Editing a minibinder against a Corynebacterium GyrI-like protein

The target was a GyrI-like domain-containing protein from Corynebacterium, possibly a single domain of the full protein.

Target sequence: MSIVISKATVDPMTVVALTGVVPTYEDEPQLWDQMIPLVEGLTPAGDFLCGVIEHSEEYVAHNPKLSVFLPVVEDTQVEPPLELHHFPARECLVADILGPYNQITAAYEELQQYLEAHGLAHRTDGTLAAKSFSLYFNTPEQVDESELRTRVCMPLG

The starting binder was a helical design of 79 residues: MSVKEKKLQWKIFFIMEATKDEEERRRKLVKLAIENFEEIKENPKIIRSVLRALGVKPSKSASKEELVEILKKLLKLLS

Modelled complex:
Amino acid sequence: MSIVISKATVDPMTVVALTGVVPTYEDEPQLWDQMIPLVEGLTPAGDFLCGVIEHSEEYVAHNPKLSVFLPVVEDTQVEPPLELHHFPARECLVADILGPYNQITAAYEELQQYLEAHGLAHRTDGTLAAKSFSLYFNTPEQVDESELRTRVCMPLG
Amino acid sequence: MSVKEKKLQWKIFFIMEATKDEEERRRKLVKLAIENFEEIKENPKIIRSVLRALGVKPSKSASKEELVEILKKLLKLLS
Repeated sequence: MSIVISKATVDPMTVVALTGVVPTYEDEPQLWDQMIPLVEGLTPAGDFLCGVIEHSEEYVAHNPKLSVFLPVVEDTQVEPPLELHHFPARECLVADILGPYNQITAAYEELQQYLEAHGLAHRTDGTLAAKSFSLYFNTPEQVDESELRTRVCMPLG
Repeated sequence: MSVKEKKLQWKIFFIMEATKDEEERRRKLVKLAIENFEEIKENPKIIRSVLRALGVKPSKSASKEELVEILKKLLKLLS
């Protein structure tokens, strides 16, 4: 179990995303459920399985706005409600998490402490590319809980 | 991970993430595994993912042939 904070360049990615407001963070599965029929036939790419964009700058107890996303080949075509996004390379403060997902909250706290301690600032230009996001590299169906790999990314200003 | 492997991992992920009812989830996983058996049997990582999603954790040292036999028996039992 570990959390490692560092500055990193997150490589460019092409993603298909579904954005929605859900009653609580525990309702994120509602977005994945809506995505299923829409992504049939798309060609995956990249080195992660899926991700989530947090639209709020801080924890929201009710009605968080989230985007769930999948990495796809650059020439992918989608129809609404799916969005296609080409994110450029981004300088980020990242938390690399090895082990259970219950470490993610602590990772956000450590990222915030690191920003403050080093005089760094979260990117705030209002674009989707500036929002914090998480990448999931594997699943409990692939590996033991102790081998789960998650990266939480805060784009820097 | 190949495109074919990632597509199957997406399908497993979607079933596990979106299907809350345990019996319905099991039926979807069994259906997926039967319909895609010829592809799944060639990839030990996918076999292991299906088995783990169905609640079976084979030995880390199991061969591909052993994994295929475990999967066959499990699908027969659950179908």

The target site combined a largely nonpolar surface (helical Trp32, Met35, Ile36 and Val39, strand residues Leu49, Cys50, Leu70 and Pro71) with loops spanning Glu40 to Phe48 and Thr139 to Asp144. All structures and binding effects described here were computed, and none were measured. Each round edited the binder's baseline, meaning the best design so far.

Round 1. K57Q replaced a binder loop lysine that formed a salt bridge with target Asp144. Predicted binding was essentially unchanged, and the baseline stayed. Gln57 only grazed Asp144. The bridge was probably dispensable because binder Arg52 and Lys60 also paired with that aspartate.

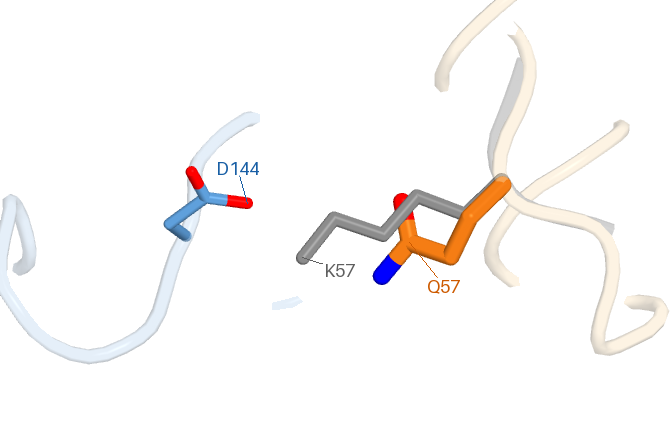
K57Q near Asp144, with the old side chain in gray, the new one in orange and target residues in blue. Each close-up shows one of several predicted models, with close polar atoms joined by dashes; the discussion ignores those that don't recur across predictions.

Round 2. A53N enlarged a helix 3 alanine that lay just within reach of target Glu141. The result was a large predicted loss. Asn53 packed on Glu141 and hydrogen-bonded to its backbone, but binder Trp10 lost its packing and hydrogen bond with target Leu49, and binder Ile12 left Glu141. The extra bulk may have pushed helix 1 out of position.

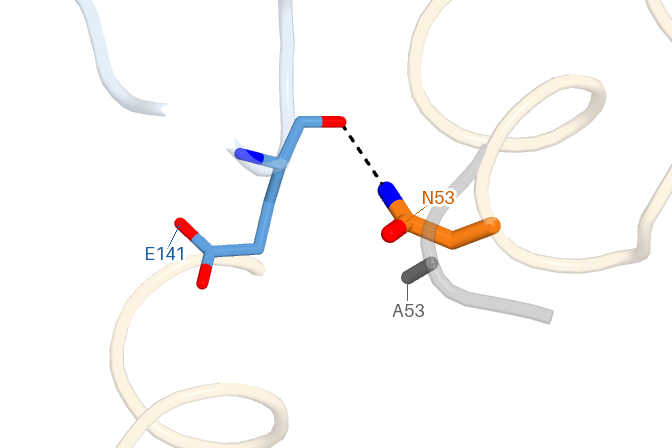
A53N beside target Glu141.

Round 3. F14V shortened a helix 1 residue that packed on target Trp32, Ile36, Val39 and Leu70. It was predicted to impair binding and was dropped. Val14 kept Trp32 and Ile36 but no longer reached Val39 or Leu70. A short, branched side chain probably left this hydrophobic patch underfilled.

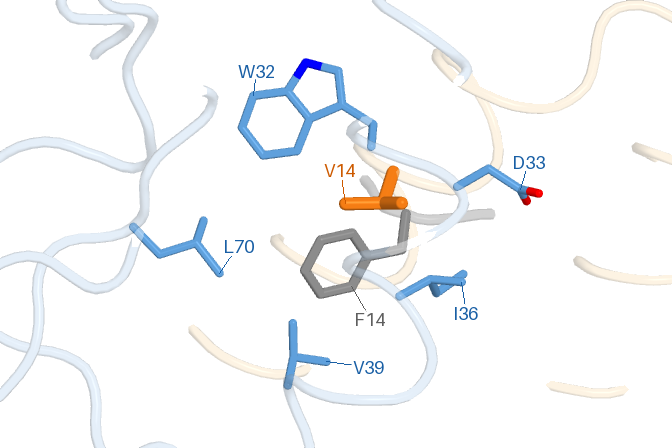
F14V with target Trp32, Asp33, Ile36, Val39 and Leu70.

Round 4. K11L changed a helix 1 lysine that barely met target Glu40. This gave a predicted gain and became the baseline. Leu11 packed on target Ile36 and Val39, while binder Lys7 gained hydrogen bonds to the backbone of target Glu40 and Leu42. Covering nonpolar surface apparently outweighed some lost packing at binder Phe13 and Phe14.

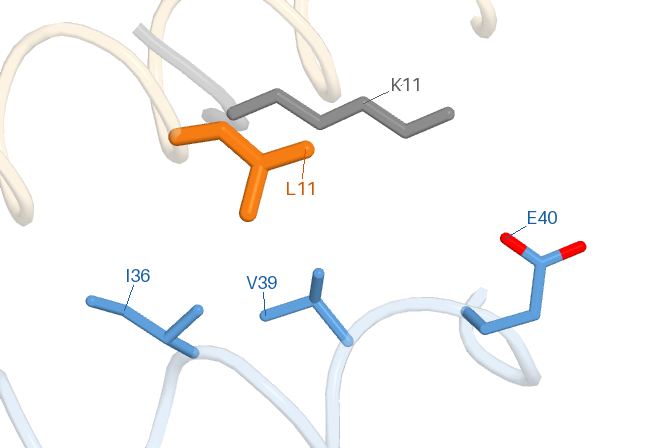
K11L with target Ile36, Val39 and Glu40.

Round 5. S49A removed the hydroxyl of a helix 3 serine that packed on target Glu141 and hydrogen-bonded to its backbone. A predicted loss followed, so serine stayed. Ala49 kept the packing but could not make the bond, which suggested that this small polar contact helped hold the loop.

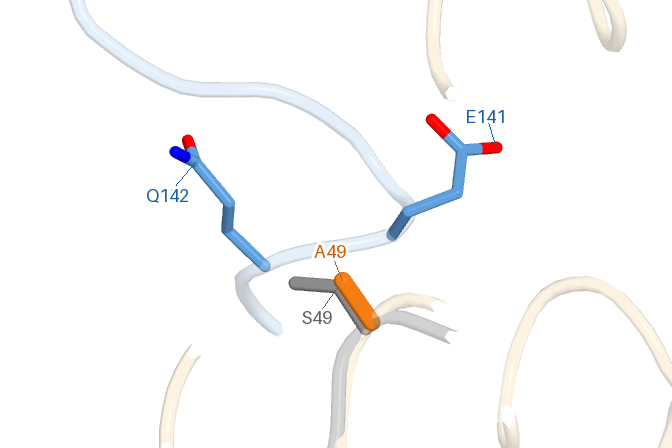
S49A with target Glu141 and Gln142.

Round 6. K6R, K7Y, F13Y and E17L were made together in helix 1. Lys6 had hydrogen-bonded to the target backbone at Ala45, Gly46 and Phe48, and Lys7 at Glu40 and Leu42. Phe13 had packed on target Cys50, Thr139 and Pro140, while Glu17 only brushed Pro29. The set was predicted to impair binding and was discarded. Tyr13 added a hydrogen bond to target Tyr101 and Leu17 packed on Trp32, but Arg6 lost the Phe48 bond and Tyr7 made neither of lysine's. Weaker backbone bonding was a plausible cause, though no edit was isolated.

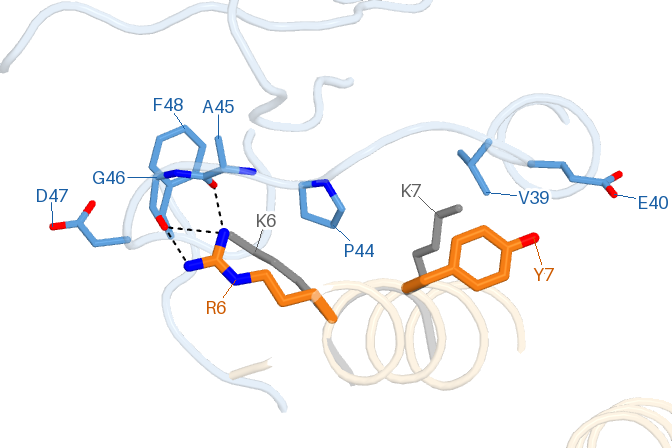
K6R and K7Y with target Val39, Glu40 and Pro44 through Phe48.

Round 7. E35K reversed the charge of a helix 2 residue with no lasting target contact. Predicted binding held level, and the baseline was unchanged. Lys35 also stayed clear of the target, so its charge probably mattered little.

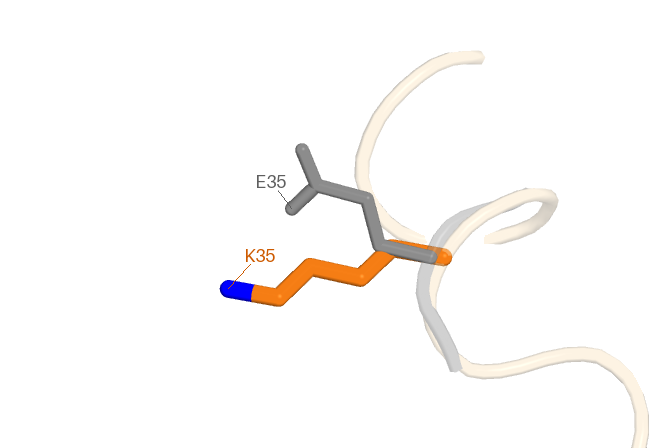
E35K, with no target residue close enough to draw.

Round 8. A18H put a ring in place of a helix 1 alanine resting on target Asp33. The edit was predicted to impair binding severely. His18 reached target Trp32 and Ile36, but farther along the helix, binder Lys6, Lys7 and Trp10 lost packing on Leu49, Pro44 and Val39, respectively. The ring likely needed more room than this position offered.

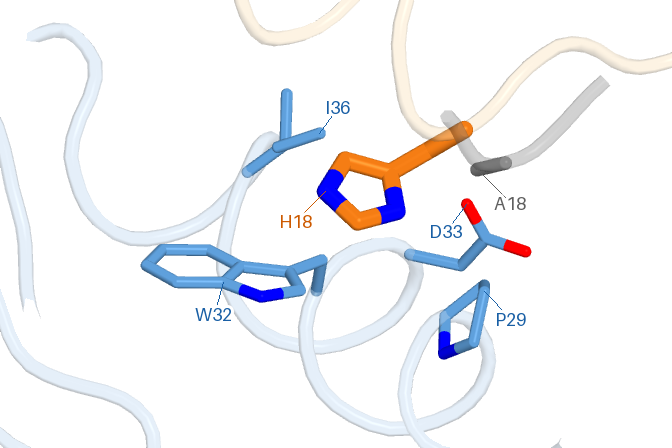
A18H with target Pro29, Trp32, Asp33 and Ile36.

Round 9. F14D introduced a charge where the binder's phenylalanine packed on target Trp32, Ile36 and Leu70. The predicted loss was large, and phenylalanine stayed. The variant could not be placed reliably on the target. Burying a short carboxylate among nonpolar side chains would be costly, which likely explained the result.

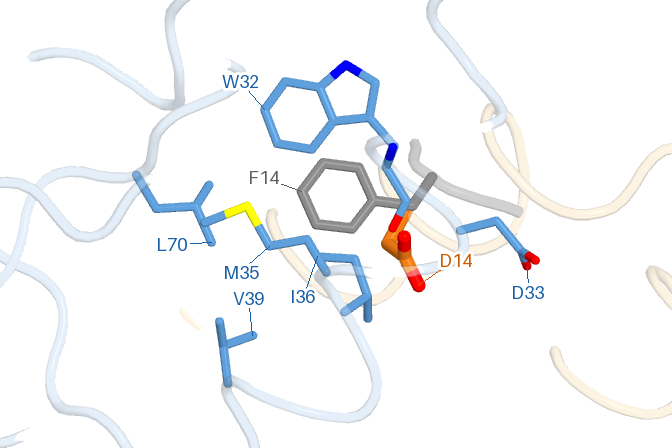
F14D with target Trp32, Asp33, Met35, Ile36, Val39 and Leu70.

Round 10. L11F enlarged the binder leucine lying on target Ile36 and Val39. It brought a predicted loss, so leucine remained. Phe11 kept those partners and added Glu40, but binder Trp10 came away from target Val39 and Leu42, and binder Phe13 from Pro140. The rigid ring seemed to cover the surface at its neighbors' expense.

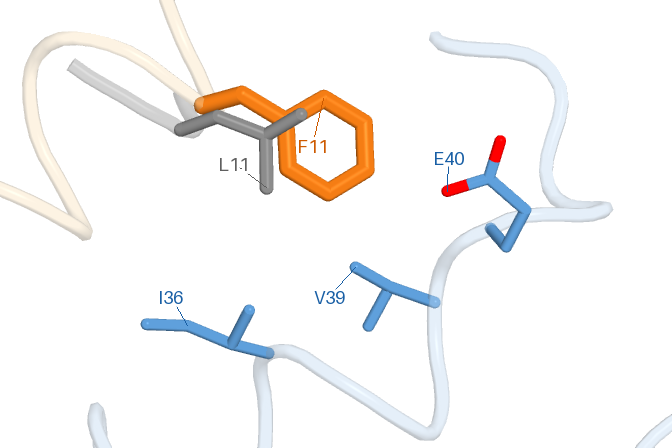
L11F with target Ile36, Val39 and Glu40.

Round 11. F14M exchanged the binder ring on target Trp32, Ile36 and Leu70 for a flexible nonpolar chain. The edit was predicted to improve binding and joined the baseline. Met14 gave up Leu70 but packed on Trp32, Met35, Ile36 and Val39, while binder Trp10 gained target Pro71 and binder Phe13 regained Trp32. Methionine probably followed the target helix better than phenylalanine, with the reach that valine lacked and without aspartate's charge.

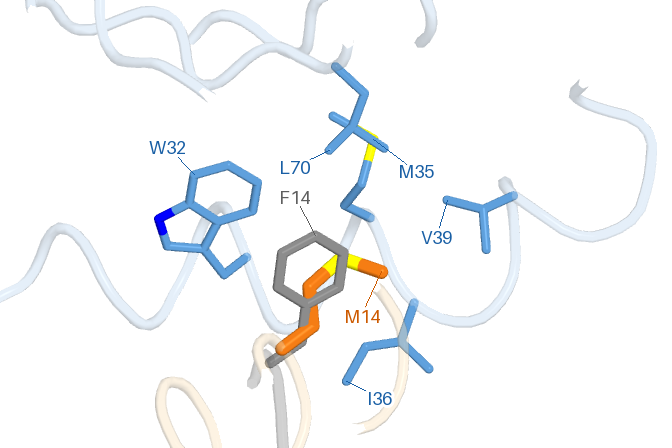
F14M with target Trp32, Met35, Ile36, Val39 and Leu70.

Round 12. Q9F replaced a helix 1 glutamine packed against target Gln142. The outcome was a predicted loss, and the edit was set aside. Phe9 still packed on Gln142, and binder Trp10 even regained target Val39, so the contacts did not explain the decline.

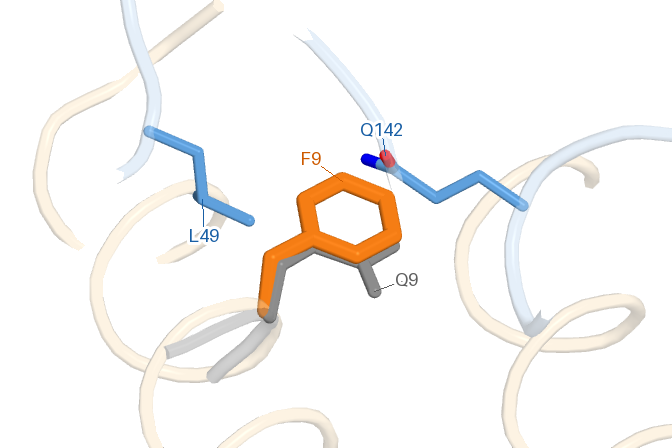
Q9F with target Leu49 and Gln142.

Round 13. M1L, W10A, M14Y and S49H were combined. Binder Met1 had only skimmed target Gln142, Met14 had covered the helical patch, and Ser49 had bonded to Glu141. Trp10 had packed on target Leu42, Pro44, Leu49, Leu70 and Pro71 and hydrogen-bonded to the Leu49 backbone. The combination produced a large predicted loss and was abandoned. No dependable binding arrangement emerged. Removing the tryptophan was a likely contributor, but its effect could not be separated from the others.

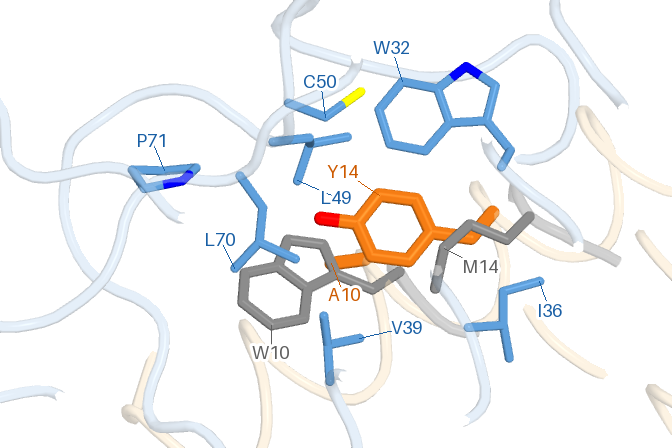
M14Y and W10A with target Trp32, Ile36, Val39, Leu49, Cys50, Leu70 and Pro71.

Round 14. M16F altered a helix 1 methionine that lay against target Glu141. It was predicted to impair binding and was not kept. Phe16 still met Glu141, but binder Ser49 stopped packing there. The stiffer ring may have crowded a spot shared by helices 1 and 3.

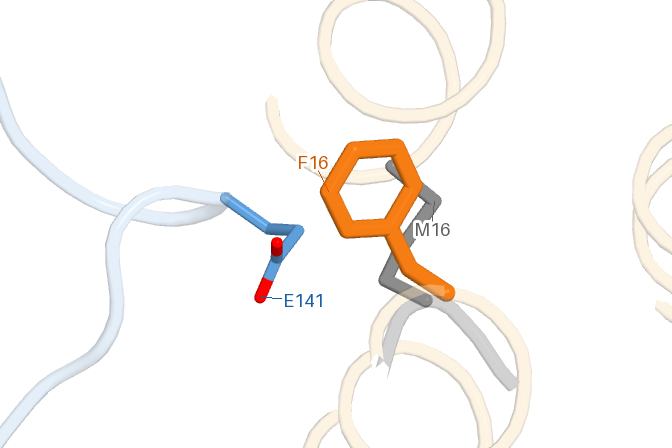
M16F beside target Glu141.

Round 15. I15P placed proline in helix 1, where isoleucine made only glancing contact with target Ile36. A large predicted loss left the baseline in place. Pro15 packed on Ile36, but binder Trp10, Ile12 and Phe13 lost target Leu42, Glu141 and Trp32, respectively, as other contacts formed. Proline lacks a backbone NH and probably distorted the main binding helix.

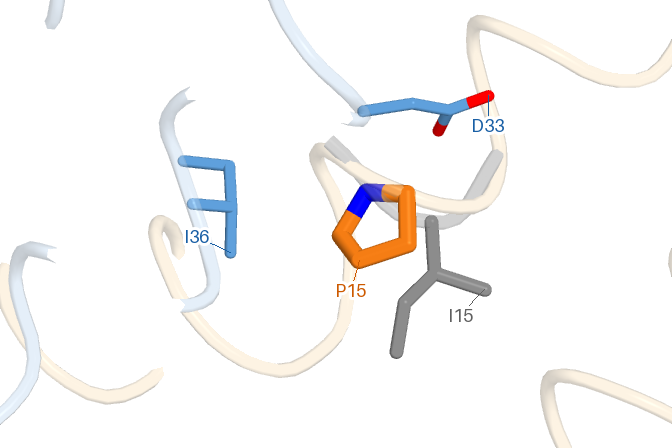
I15P with target Asp33 and Ile36.

Round 16. W10Y substituted a smaller aromatic for the binder tryptophan that spanned target Leu42, Pro44, Leu49, Leu70 and Pro71 and bonded to the Leu49 backbone. This was predicted to impair binding sharply, so tryptophan stayed. Tyr10 packed on Val39, Pro44 and Leu70 but lacked the hydrogen bond, and binder Lys6 and Lys7 lost their bonds to target Phe48 and Leu42. The pocket appeared to need both the indole's breadth and its NH.

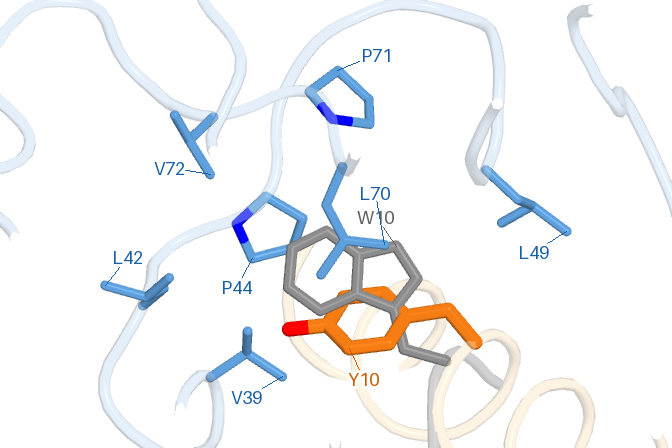
W10Y with target Val39, Leu42, Pro44, Leu49, Leu70, Pro71 and Val72.

Round 17. K7M, Q9E, M16L and E17D all changed helix 1. Lys7 had bonded to the target backbone at Glu40 and Leu42, Gln9 had packed on Gln142, and Met16 on Glu141. Glu17 had touched target Pro29 and Trp32, close to the like-charged Glu28. Together the edits gave a large predicted loss, and none was retained. The model found no convincing placement. Trading a positive charge for a negative one near an acidic site may have hurt, although no single edit could be blamed.

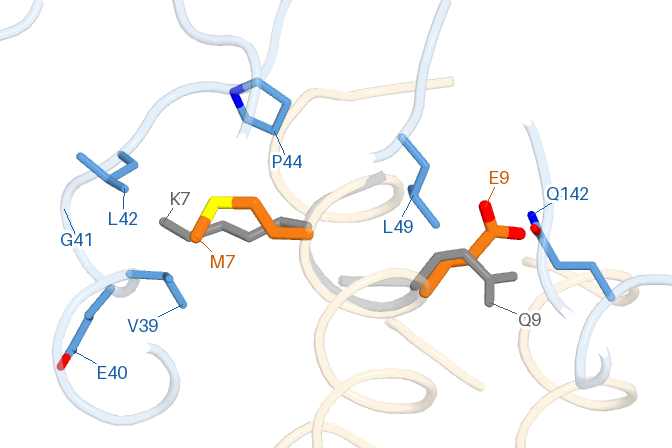
K7M and Q9E, laid onto the earlier design's pose, with target Val39 through Leu42, Pro44, Leu49 and Gln142.

Round 18. V3L, K7H and A18G in helix 1 were paired with I46V in helix 3. Val3 had packed on target Pro44, Lys7 had bonded to the Glu40 and Leu42 backbone, Ala18 had rested on Asp33, and Ile46 had no persistent target contact. The group was predicted to improve binding and became the baseline. Leu3 stayed on Pro44, and His7 packed on Val39 and Pro44 while hydrogen-bonding to the Val39 backbone. Gly18 only grazed the target, and Val46 stayed away from it. Binder Glu17 no longer sat near target Glu28, possibly easing repulsion, but the gain could not be assigned to any one edit.

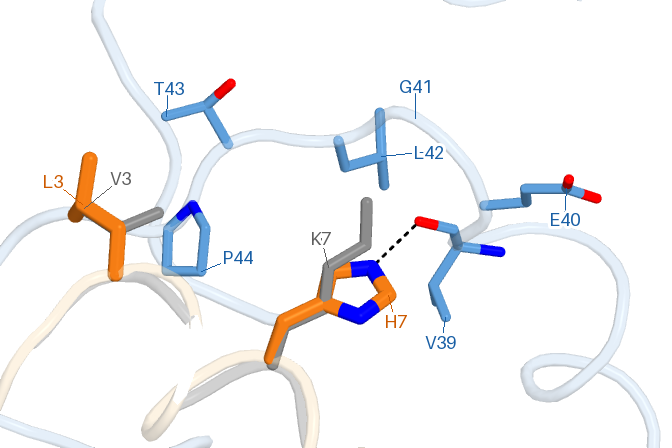
K7H and V3L with target Val39 through Pro44.

That last design was the best overall. It carried V3L, K7H, K11L, F14M, A18G and I46V, and it showed a confidently modelled interface and a large predicted gain over the start.

Final sequence: MSLKEKHLQWLIFMIMEGTKDEEERRRKLVKLAIENFEEIKENPKVIRSVLRALGVKPSKSASKEELVEILKKLLKLLS

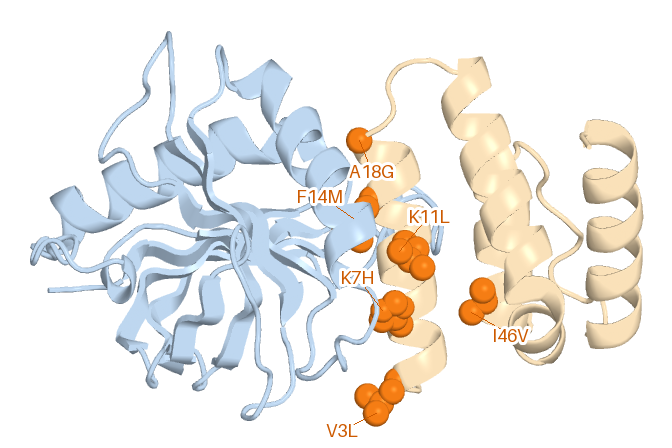
The final complex, with the target in pale blue, the binder in pale orange and side chains that differ from the start as orange spheres.

The predictions favored an unbroken helix 1 anchored by Trp10, which packed among target Pro44, Leu49, Leu70 and Pro71 and bonded to the Leu49 backbone. Binder position 14 did best with flexible, nonpolar methionine against target Trp32, Met35, Ile36 and Val39, with Phe13 packing alongside. Leucine was preferred at binder position 11, although its direct contacts did not persist in the final model.

Around that core, the better models used side chains that could hydrogen-bond to the target's backbone: Lys6 to Ala45, Gly46 and Phe48, His7 to Val39, and Ser49 and Arg52 to the loop around Glu141. Only Ser49 was tested alone among these. Binder Arg52 and Lys57 paired with target Asp144, though the lysine appeared optional.

The predictions argued against extra bulk at binder positions 18 and 53, phenylalanine at 9, 11 or 16, a short or charged residue at 14, proline within helix 1, and a smaller ring at 10. New contacts tended not to pay when they came at the expense of the tryptophan's.